The target is the PUA domain of probable tRNA pseudouridine synthase B from Pyrobaculum arsenaticum.

Target sequence: LPKIWVRDSAVDAVCHGAPLAAPGISKFEVPFSKGDIVAMFTLKGELVGIGRALVDSEEVKKMERGAVVRTDRVVM

Starting minibinder sequence: SEEAKEELLMLMSAAVHNAKNSVKFLRELRKKFAKALGGNPNTLVFYMNNGGRYKLSFEEIVELMKEKIKELGIDVSDEELEKMMEEVKKNQ

The two are predicted to dock like this:
């Protein structure tokens, strides 16, 4: 699965099922497409959960705001 | 050092962002530095705006890349880097 690393400040919200927004992303594997299943990790490499990409990876790289991943399952 | 390697990777992402180019050019840059950076060659990672690097001009990004290349001992001349980065800029 494509991996997305979540900034510390966004981890709690994602753990409560909130969508992962662009400001909460530190880095991510490329490419991925809208609708792809993606895995979200803490910066320490711990699995937070899985979700679906709401946009493709080309769009993510230029986003300053907006939802990127709809959280489907929290593992933490 | 691993910190310098990660900074070079962040600068590569910032250059692609600044030039409004496709992530495929990040792959081209990553290939040129693959031996020096190590890691999984099948993995391409894009860094978001870390430490305000998206505010840098393209020229400032290139100059910082030159510094990290020298720090890491990477065998890429300033002229070679400039040619590579010109290609990143052109595809806008």
């Amino acid at each position: 699965l494509p991996k997305i690393w979540v900034r510390d400040s966004a981890v709690d919200a994602v753990c409560h099922g909130a969508p992962l927004a662009a400001p909460g992303i530190s880095k991510f594997e490329v490419p991925f497409s809208k609708g792809d299943i993606v895995a979200m990790f803490t910066l320490k490499g711990e699995l937070v959960g899985i979700g679906r990409a709401l946009v493709d990876s080309e769009e993510v790289k230029k986003m300053e705001r907006g939802a990127v991943v709809r959280t489907d399952r929290v593992v933490m | 050092s691993e910190e310098a390697k990660e900074e070079l990777l962040m600068l590569m992402s910032a250059a692609v962002h600044n030039a409004k180019n496709s992530v495929k050019f990040l792959r081209e840059l990553r290939k040129k530095f693959a031996k020096a950076l190590g890691g999984n060659p099948n993995t391409l990672v894009f860094y978001m705006n870390n430490g305000g690097r998206y505010k840098l001009s393209f020229e400032e990004i290139v100059e910082l890349m030159k510094e990290k290349i020298k720090e890491l001992g990477i065998d890429v001349s300033d002229e070679e880097l400039e040619k590579m980065m010109e290609e990143v800029k052109k595809n806008q």

Every structure and outcome here is computed, and none is measured.

## Variant 1

With p.Asn21Pro, p.Leu44Val, p.Phe46Tyr and p.Tyr47Ala, the binder ranks far lower than the starting design, which remains the incumbent. No reliable complex emerges. In the incumbent, Leu44 and Phe46 pair their backbones with target Val30 and Phe28 and pack against them, Tyr47 rests on target Lys27, and Asn21 makes a backbone hydrogen bond to target Lys61. No single replacement can be blamed.

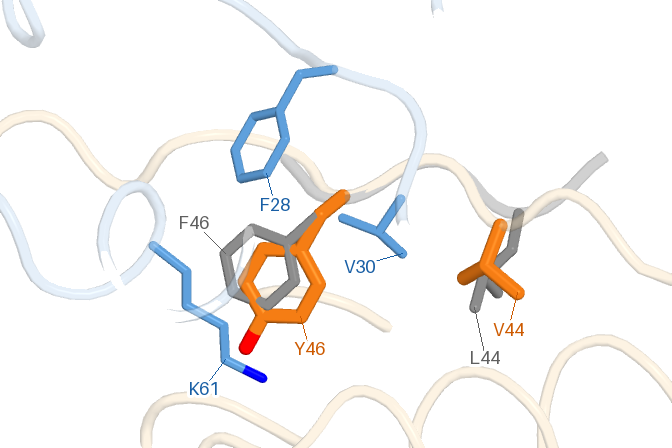
p.Phe46Tyr and p.Leu44Val beside target Phe28, Val30 and Lys61, with old side chains gray, new ones orange and target residues blue. Here and below, any dashes link polar atoms that lie close in one sampled model; a bond that most other predictions lack is treated as absent in the text.

## Variant 2

Combining p.Lys24Arg, p.Arg27Lys, p.Phe46His and p.Tyr47Asn is predicted to be very harmful. Its placement is uncertain. The helix replacements keep their charge at positions that only graze the target, so suspicion falls on the strand, where more polar residues displace the packing rings of Phe46 and Tyr47.

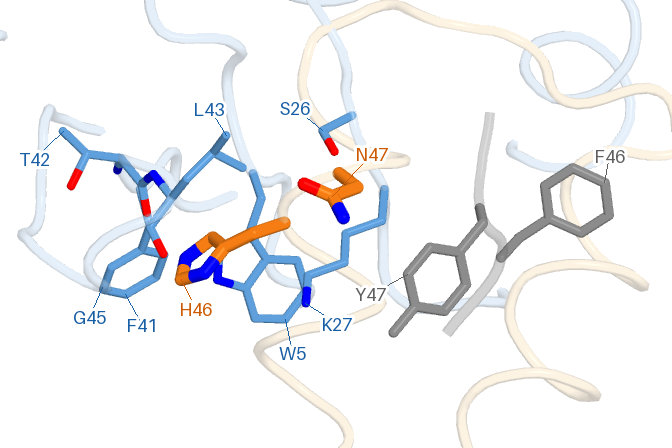
p.Phe46His and p.Tyr47Asn, overlaid on the incumbent's pose, near target Trp5, Ser26 and Lys27.

## Variant 3

The set p.His17Trp, p.Thr43Ser, p.Met48Val and p.Asn50Ala comes out behind in the prediction. Trp17 gains a hydrogen bond to the backbone of target Lys61, and Ser43 one to target Glu29. However, the shorter Val48 no longer reaches target Val60, Ala50 gives up the hydrogen bonds to target Arg7 and Ser26, and binder Glu6 loses its salt bridge with target Lys27. The losses apparently outweigh the gains.

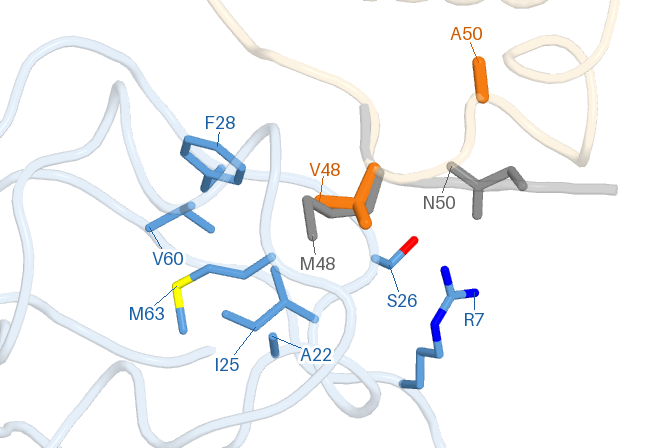
p.Met48Val and p.Asn50Ala near target Arg7, Ile25, Ser26, Phe28 and Val60.

## Variant 4

A binder carrying p.Glu6Asp, p.Val16Ile, p.Asn21Ile and p.Ser22Gly is much less likely to bind, by the model. It finds no dependable position. Glycine removes the hydroxyl that bonds to target Glu58, and the shorter Asp6 may not reach target Lys27, although neither effect is isolated.

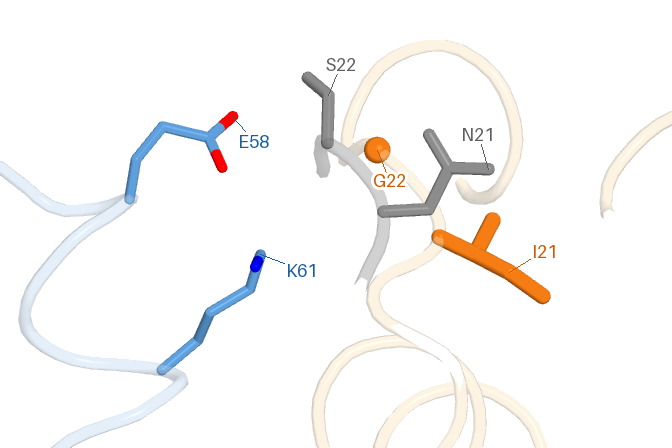
p.Asn21Ile and p.Ser22Gly, overlaid on the incumbent's pose, near target Glu58 and Lys61.

## Variant 5

Together, p.Lys24Tyr, p.Phe46Asp, p.Met48Gln and p.Asn50Tyr make a far poorer predicted binder. The complex is unresolved. The incumbent's Phe46 and Met48 both cover target Phe28, and Met48 also meets target Ile25 and Val60. Burying charged or polar groups on this oily patch would probably be costly.

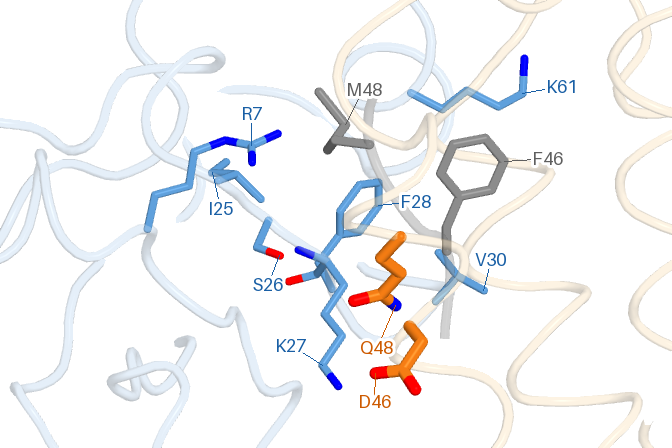
p.Met48Gln and p.Phe46Asp, overlaid on the incumbent's pose, near target Ile25, Phe28 and Lys61.

## Variant 6

The pair p.Thr43Lys and p.Leu44Arg ranks far lower. No credible arrangement is found. The incumbent's Thr43 lies against target Glu29, which might seem to welcome a positive charge, but arginine is probably a poor substitute for leucine against target Val30.

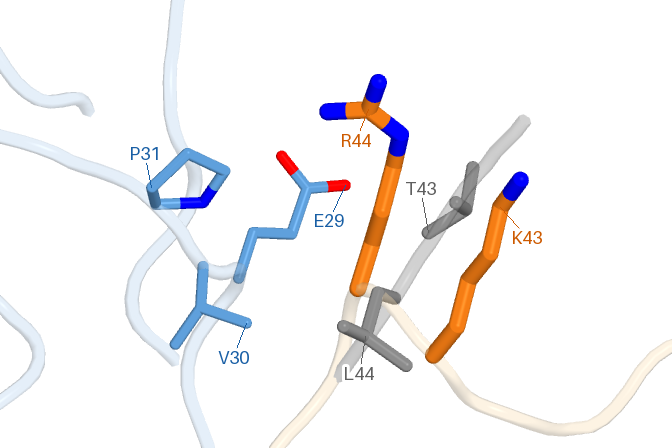
p.Leu44Arg and p.Thr43Lys near target Glu29, Val30 and Pro31.

## Variant 7

Pairing p.Lys20Val with p.Met48Phe is predicted to be strongly harmful. The model cannot place this binder with confidence. Binder Lys20 has no stable contact to lose, which points tentatively to the rigid ring replacing flexible Met48.

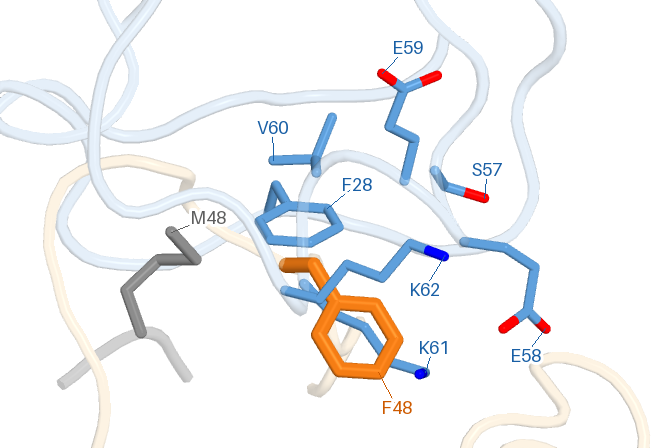
p.Met48Phe, overlaid on the incumbent's pose, near target Phe28, Val60 and Lys61.

## Variant 8

On its own, p.Met48Leu comes out behind in the prediction. Leucine keeps the backbone bond to target Ser26 and the packing on target Ile25 and Phe28, but exchanges packing on Ser26 and Val60 for Lys61. Binder Ser22 and Asn50 also lose their hydrogen bonds to target Glu58 and Arg7, respectively. The branched side chain seems to fit while shifting the surrounding interface.

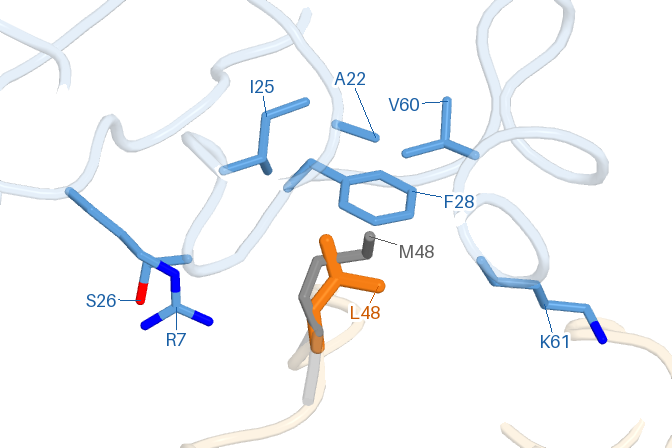
p.Met48Leu among target Ile25, Ser26, Phe28, Val60 and Lys61.

## Variant 9

With p.Val45Ser, p.Phe46Gln, p.Met48Asp and p.Asn50Glu, the design is far less likely to bind, by the model. Its position is undefined. Val45, which packs on target Trp5 and Lys27, turns polar along with Phe46 and Met48, probably stripping away much of the hydrophobic interface.

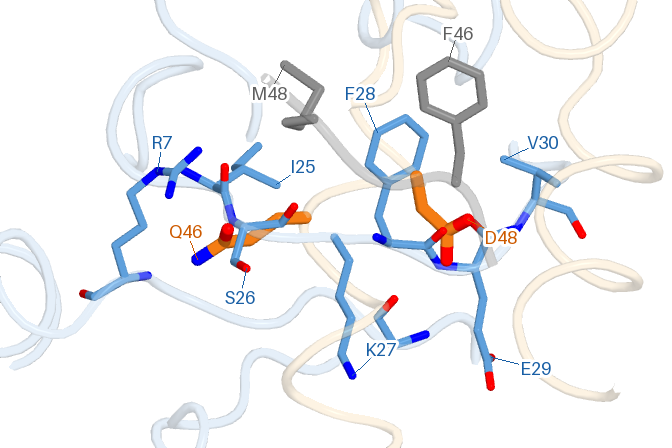
p.Met48Asp and p.Phe46Gln, overlaid on the incumbent's pose, near target Ile25, Phe28 and Val30.

## Variant 10

The single replacement p.Leu44Glu gives a much poorer predicted binder. No trustworthy complex forms. Glutamate could in principle keep the backbone bond to target Val30, so the likely problem is a charge against that nonpolar side chain.

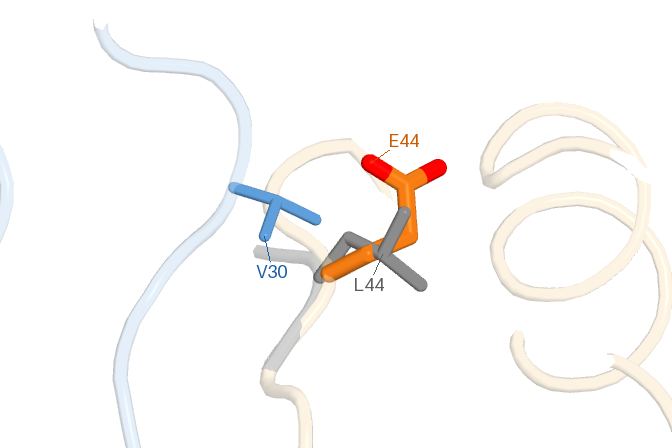
p.Leu44Glu beside target Val30.

## Variant 11

By itself, p.Asn49Lys ranks far lower. The binder has no settled placement. The incumbent's Asn49 makes a backbone hydrogen bond to target Arg7, and a lysine here may be repelled by that positive residue.

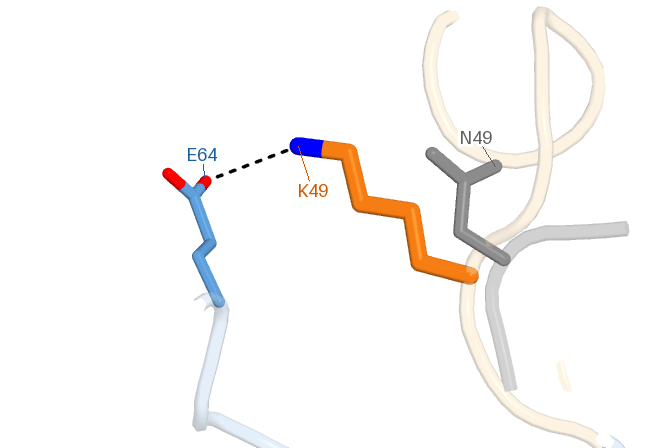
p.Asn49Lys with target Glu64.

## Variant 12

The combination p.Val23Met, p.Tyr47Lys, p.Asn49Pro and p.Asn50Gln comes out far behind in the prediction. Its geometry is uncertain. Methionine may crowd the space Val23 fills among target Val30, Glu58 and Lys61, Lys47 brings a like charge toward target Lys27, and proline constrains the loop near target Arg7. Any of these could contribute.

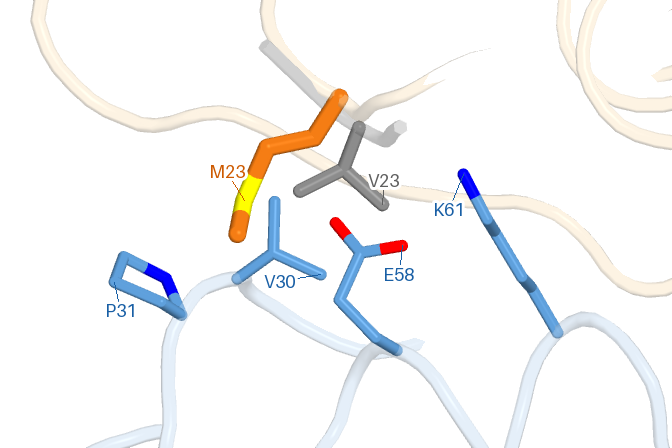
p.Val23Met near target Val30, Pro31, Glu58 and Lys61.

## Variant 13

Alone, p.Met48Phe is predicted to be very harmful. Again no reliable complex appears, so this replacement is enough to account for variant 7. The hollow around target Ile25, Phe28 and Val60 seems too confined for an aromatic ring.

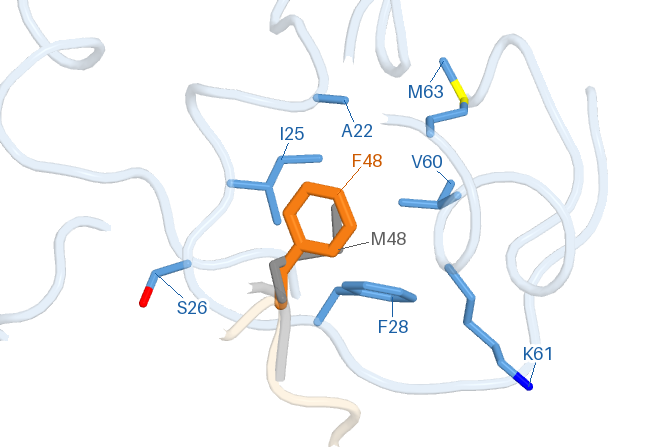
p.Met48Phe among target Ile25, Phe28, Val60 and Met63.

## Variant 14

With p.His17Tyr, p.Leu44Pro, p.Met48Leu and p.Asn49Asp, the design ranks higher and becomes the incumbent. Asp49 forms a salt bridge with target Arg7, and both packs and pairs backbones with target Ser26. Pro44 preserves leucine's contacts with target Val30, Leu48 sits as in variant 8, and Tyr17, like histidine, only brushes target Lys61. Binder Thr43 leaves target Glu29, and Asn50 lets go of target Arg7.

Since Leu48 alone ranks lower, its companions apparently compensate. The salt bridge is a plausible reason, consistent with the result for Lys49, but it is not isolated.

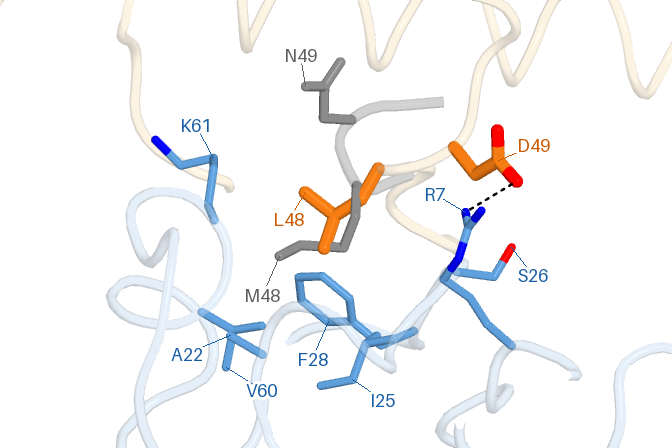
p.Met48Leu and p.Asn49Asp near target Arg7, Ile25, Ser26 and Phe28.

## Variant 15

Adding p.Asn21Asp is predicted to be helpful, and it is carried forward. Asn21's backbone bond to target Lys61 disappears, and Asp21 makes no lasting contact. Instead, binder Tyr17 and Ser22 now hydrogen-bond to Lys61, while binder Val23 loses its packing there and its backbone bond to target Glu58. The benefit seems indirect, perhaps from a resettled loop.

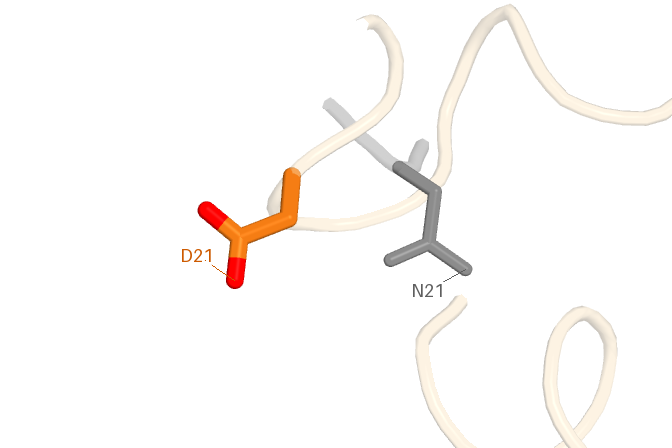
p.Asn21Asp, with the old binder overlaid on the new pose and no target residue close enough to draw.

## Variant 16

The replacement p.Phe46Ile is predicted to be harmless but no improvement, so the incumbent keeps Phe46. Isoleucine retains the backbone bond to target Phe28 and the packing on target Phe28 and Val30, losing only target Lys61. Hydrophobic bulk appears to matter more here than aromaticity.

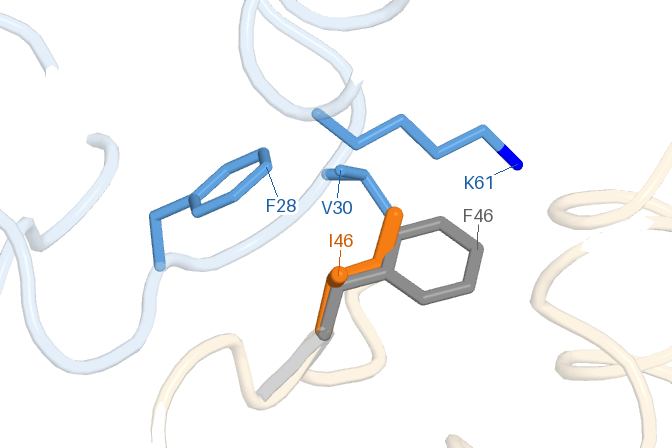
p.Phe46Ile beside target Phe28, Val30 and Lys61.

## Variant 17

Together, p.Ser22Ala and p.Ile74Leu yield a poorer predicted binder. Alanine cannot make serine's hydrogen bond to target Lys61 and merely skims it. Binder position 74 has no stable target contact either way, making the lost hydroxyl the likelier cause.

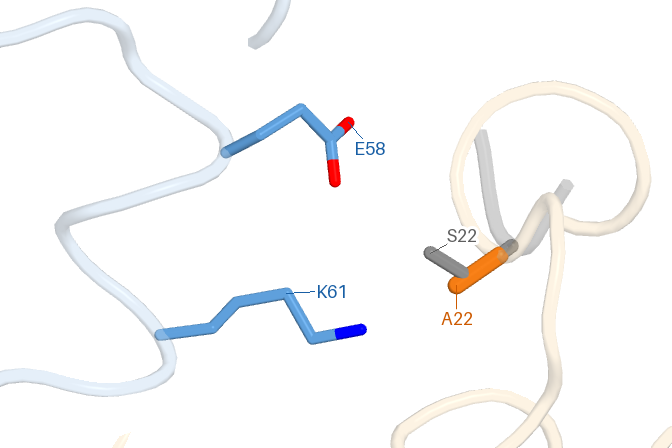
p.Ser22Ala near target Glu58 and Lys61.

## Variant 18

The pair p.Ser22Thr and p.Ala34Ser comes out ahead in the prediction, and both enter the incumbent. Threonine keeps the hydrogen bond to target Lys61, and binder Val23 gains packing on target Pro31. Binder position 34 makes no steady contact before or after. Threonine's extra methyl group may adjust the start of the helix, but the credit cannot be divided.

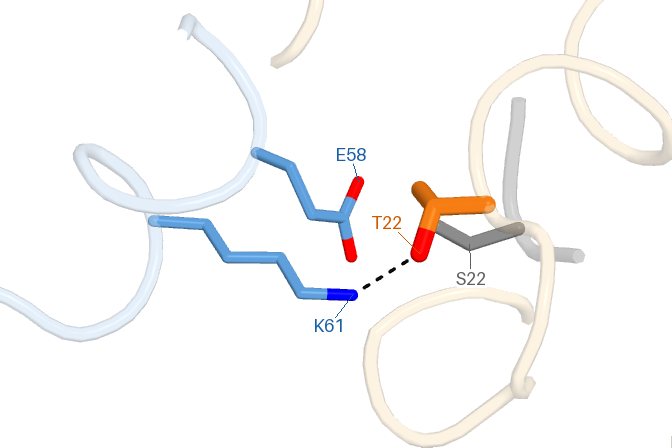
p.Ser22Thr near target Glu58 and Lys61.

## Variant 19

With p.Leu26Phe, p.Val45Ser, p.Phe46Asn and p.Tyr47Met, the binder ranks far lower, and the incumbent stands. No convincing complex results. Leu26 only grazes target Val30, whereas Val45 and Phe46 between them cover target Trp5, Lys27, Phe28 and Lys61. As in variant 9, making both polar probably undermines the strand's packing.

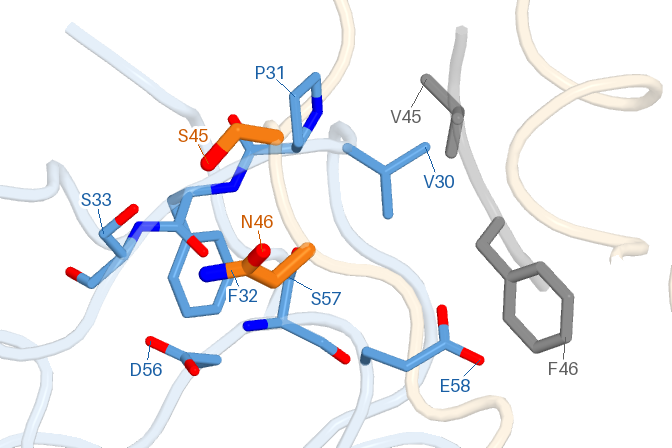
p.Val45Ser and p.Phe46Asn, overlaid on the incumbent's pose, near target Val30, Pro31 and Phe32.

## What the predictions favor

Variant 18 is the best overall, ranking far higher than the start, with a confidently predicted interface. It carries p.His17Tyr, p.Asn21Asp, p.Ser22Thr, p.Ala34Ser, p.Leu44Pro, p.Met48Leu and p.Asn49Asp.

Final sequence: SEEAKEELLMLMSAAVYNAKDTVKFLRELRKKFSKALGGNPNTPVFYLDNGGRYKLSFEEIVELMKEKIKELGIDVSDEELEKMMEEVKKNQ

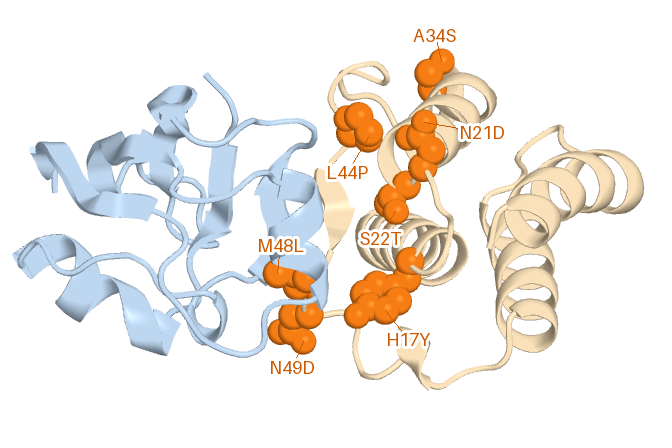
The final complex, with the target pale blue, the binder pale orange and side chains that differ from the start as orange spheres.

The predictions favor a binder whose residues 44 to 49 pair backbones with target Val30, Phe28 and Ser26 while covering the nonpolar surface alongside. That means proline or leucine at binder position 44, phenylalanine or isoleucine at 46, and methionine at 48, or leucine with the accompanying replacements. Val45 and Tyr47 add packing, though neither is varied alone.

Around this core, the favored binder offers Asp49 to target Arg7, Glu6 to target Lys27, and both Tyr17 and a small hydroxyl-bearing residue at 22 to target Lys61. Binder Val23 packs on target Val30 and Pro31, and Asp21 seems to help indirectly.

The clearest things to avoid are glutamate at binder position 44, phenylalanine at 48 and lysine at 49, each predicted to be very harmful alone. Polar residues at 45, 46 and 48 and loss of the hydroxyl at 22 also look unfavorable, though that evidence comes only from combined replacements.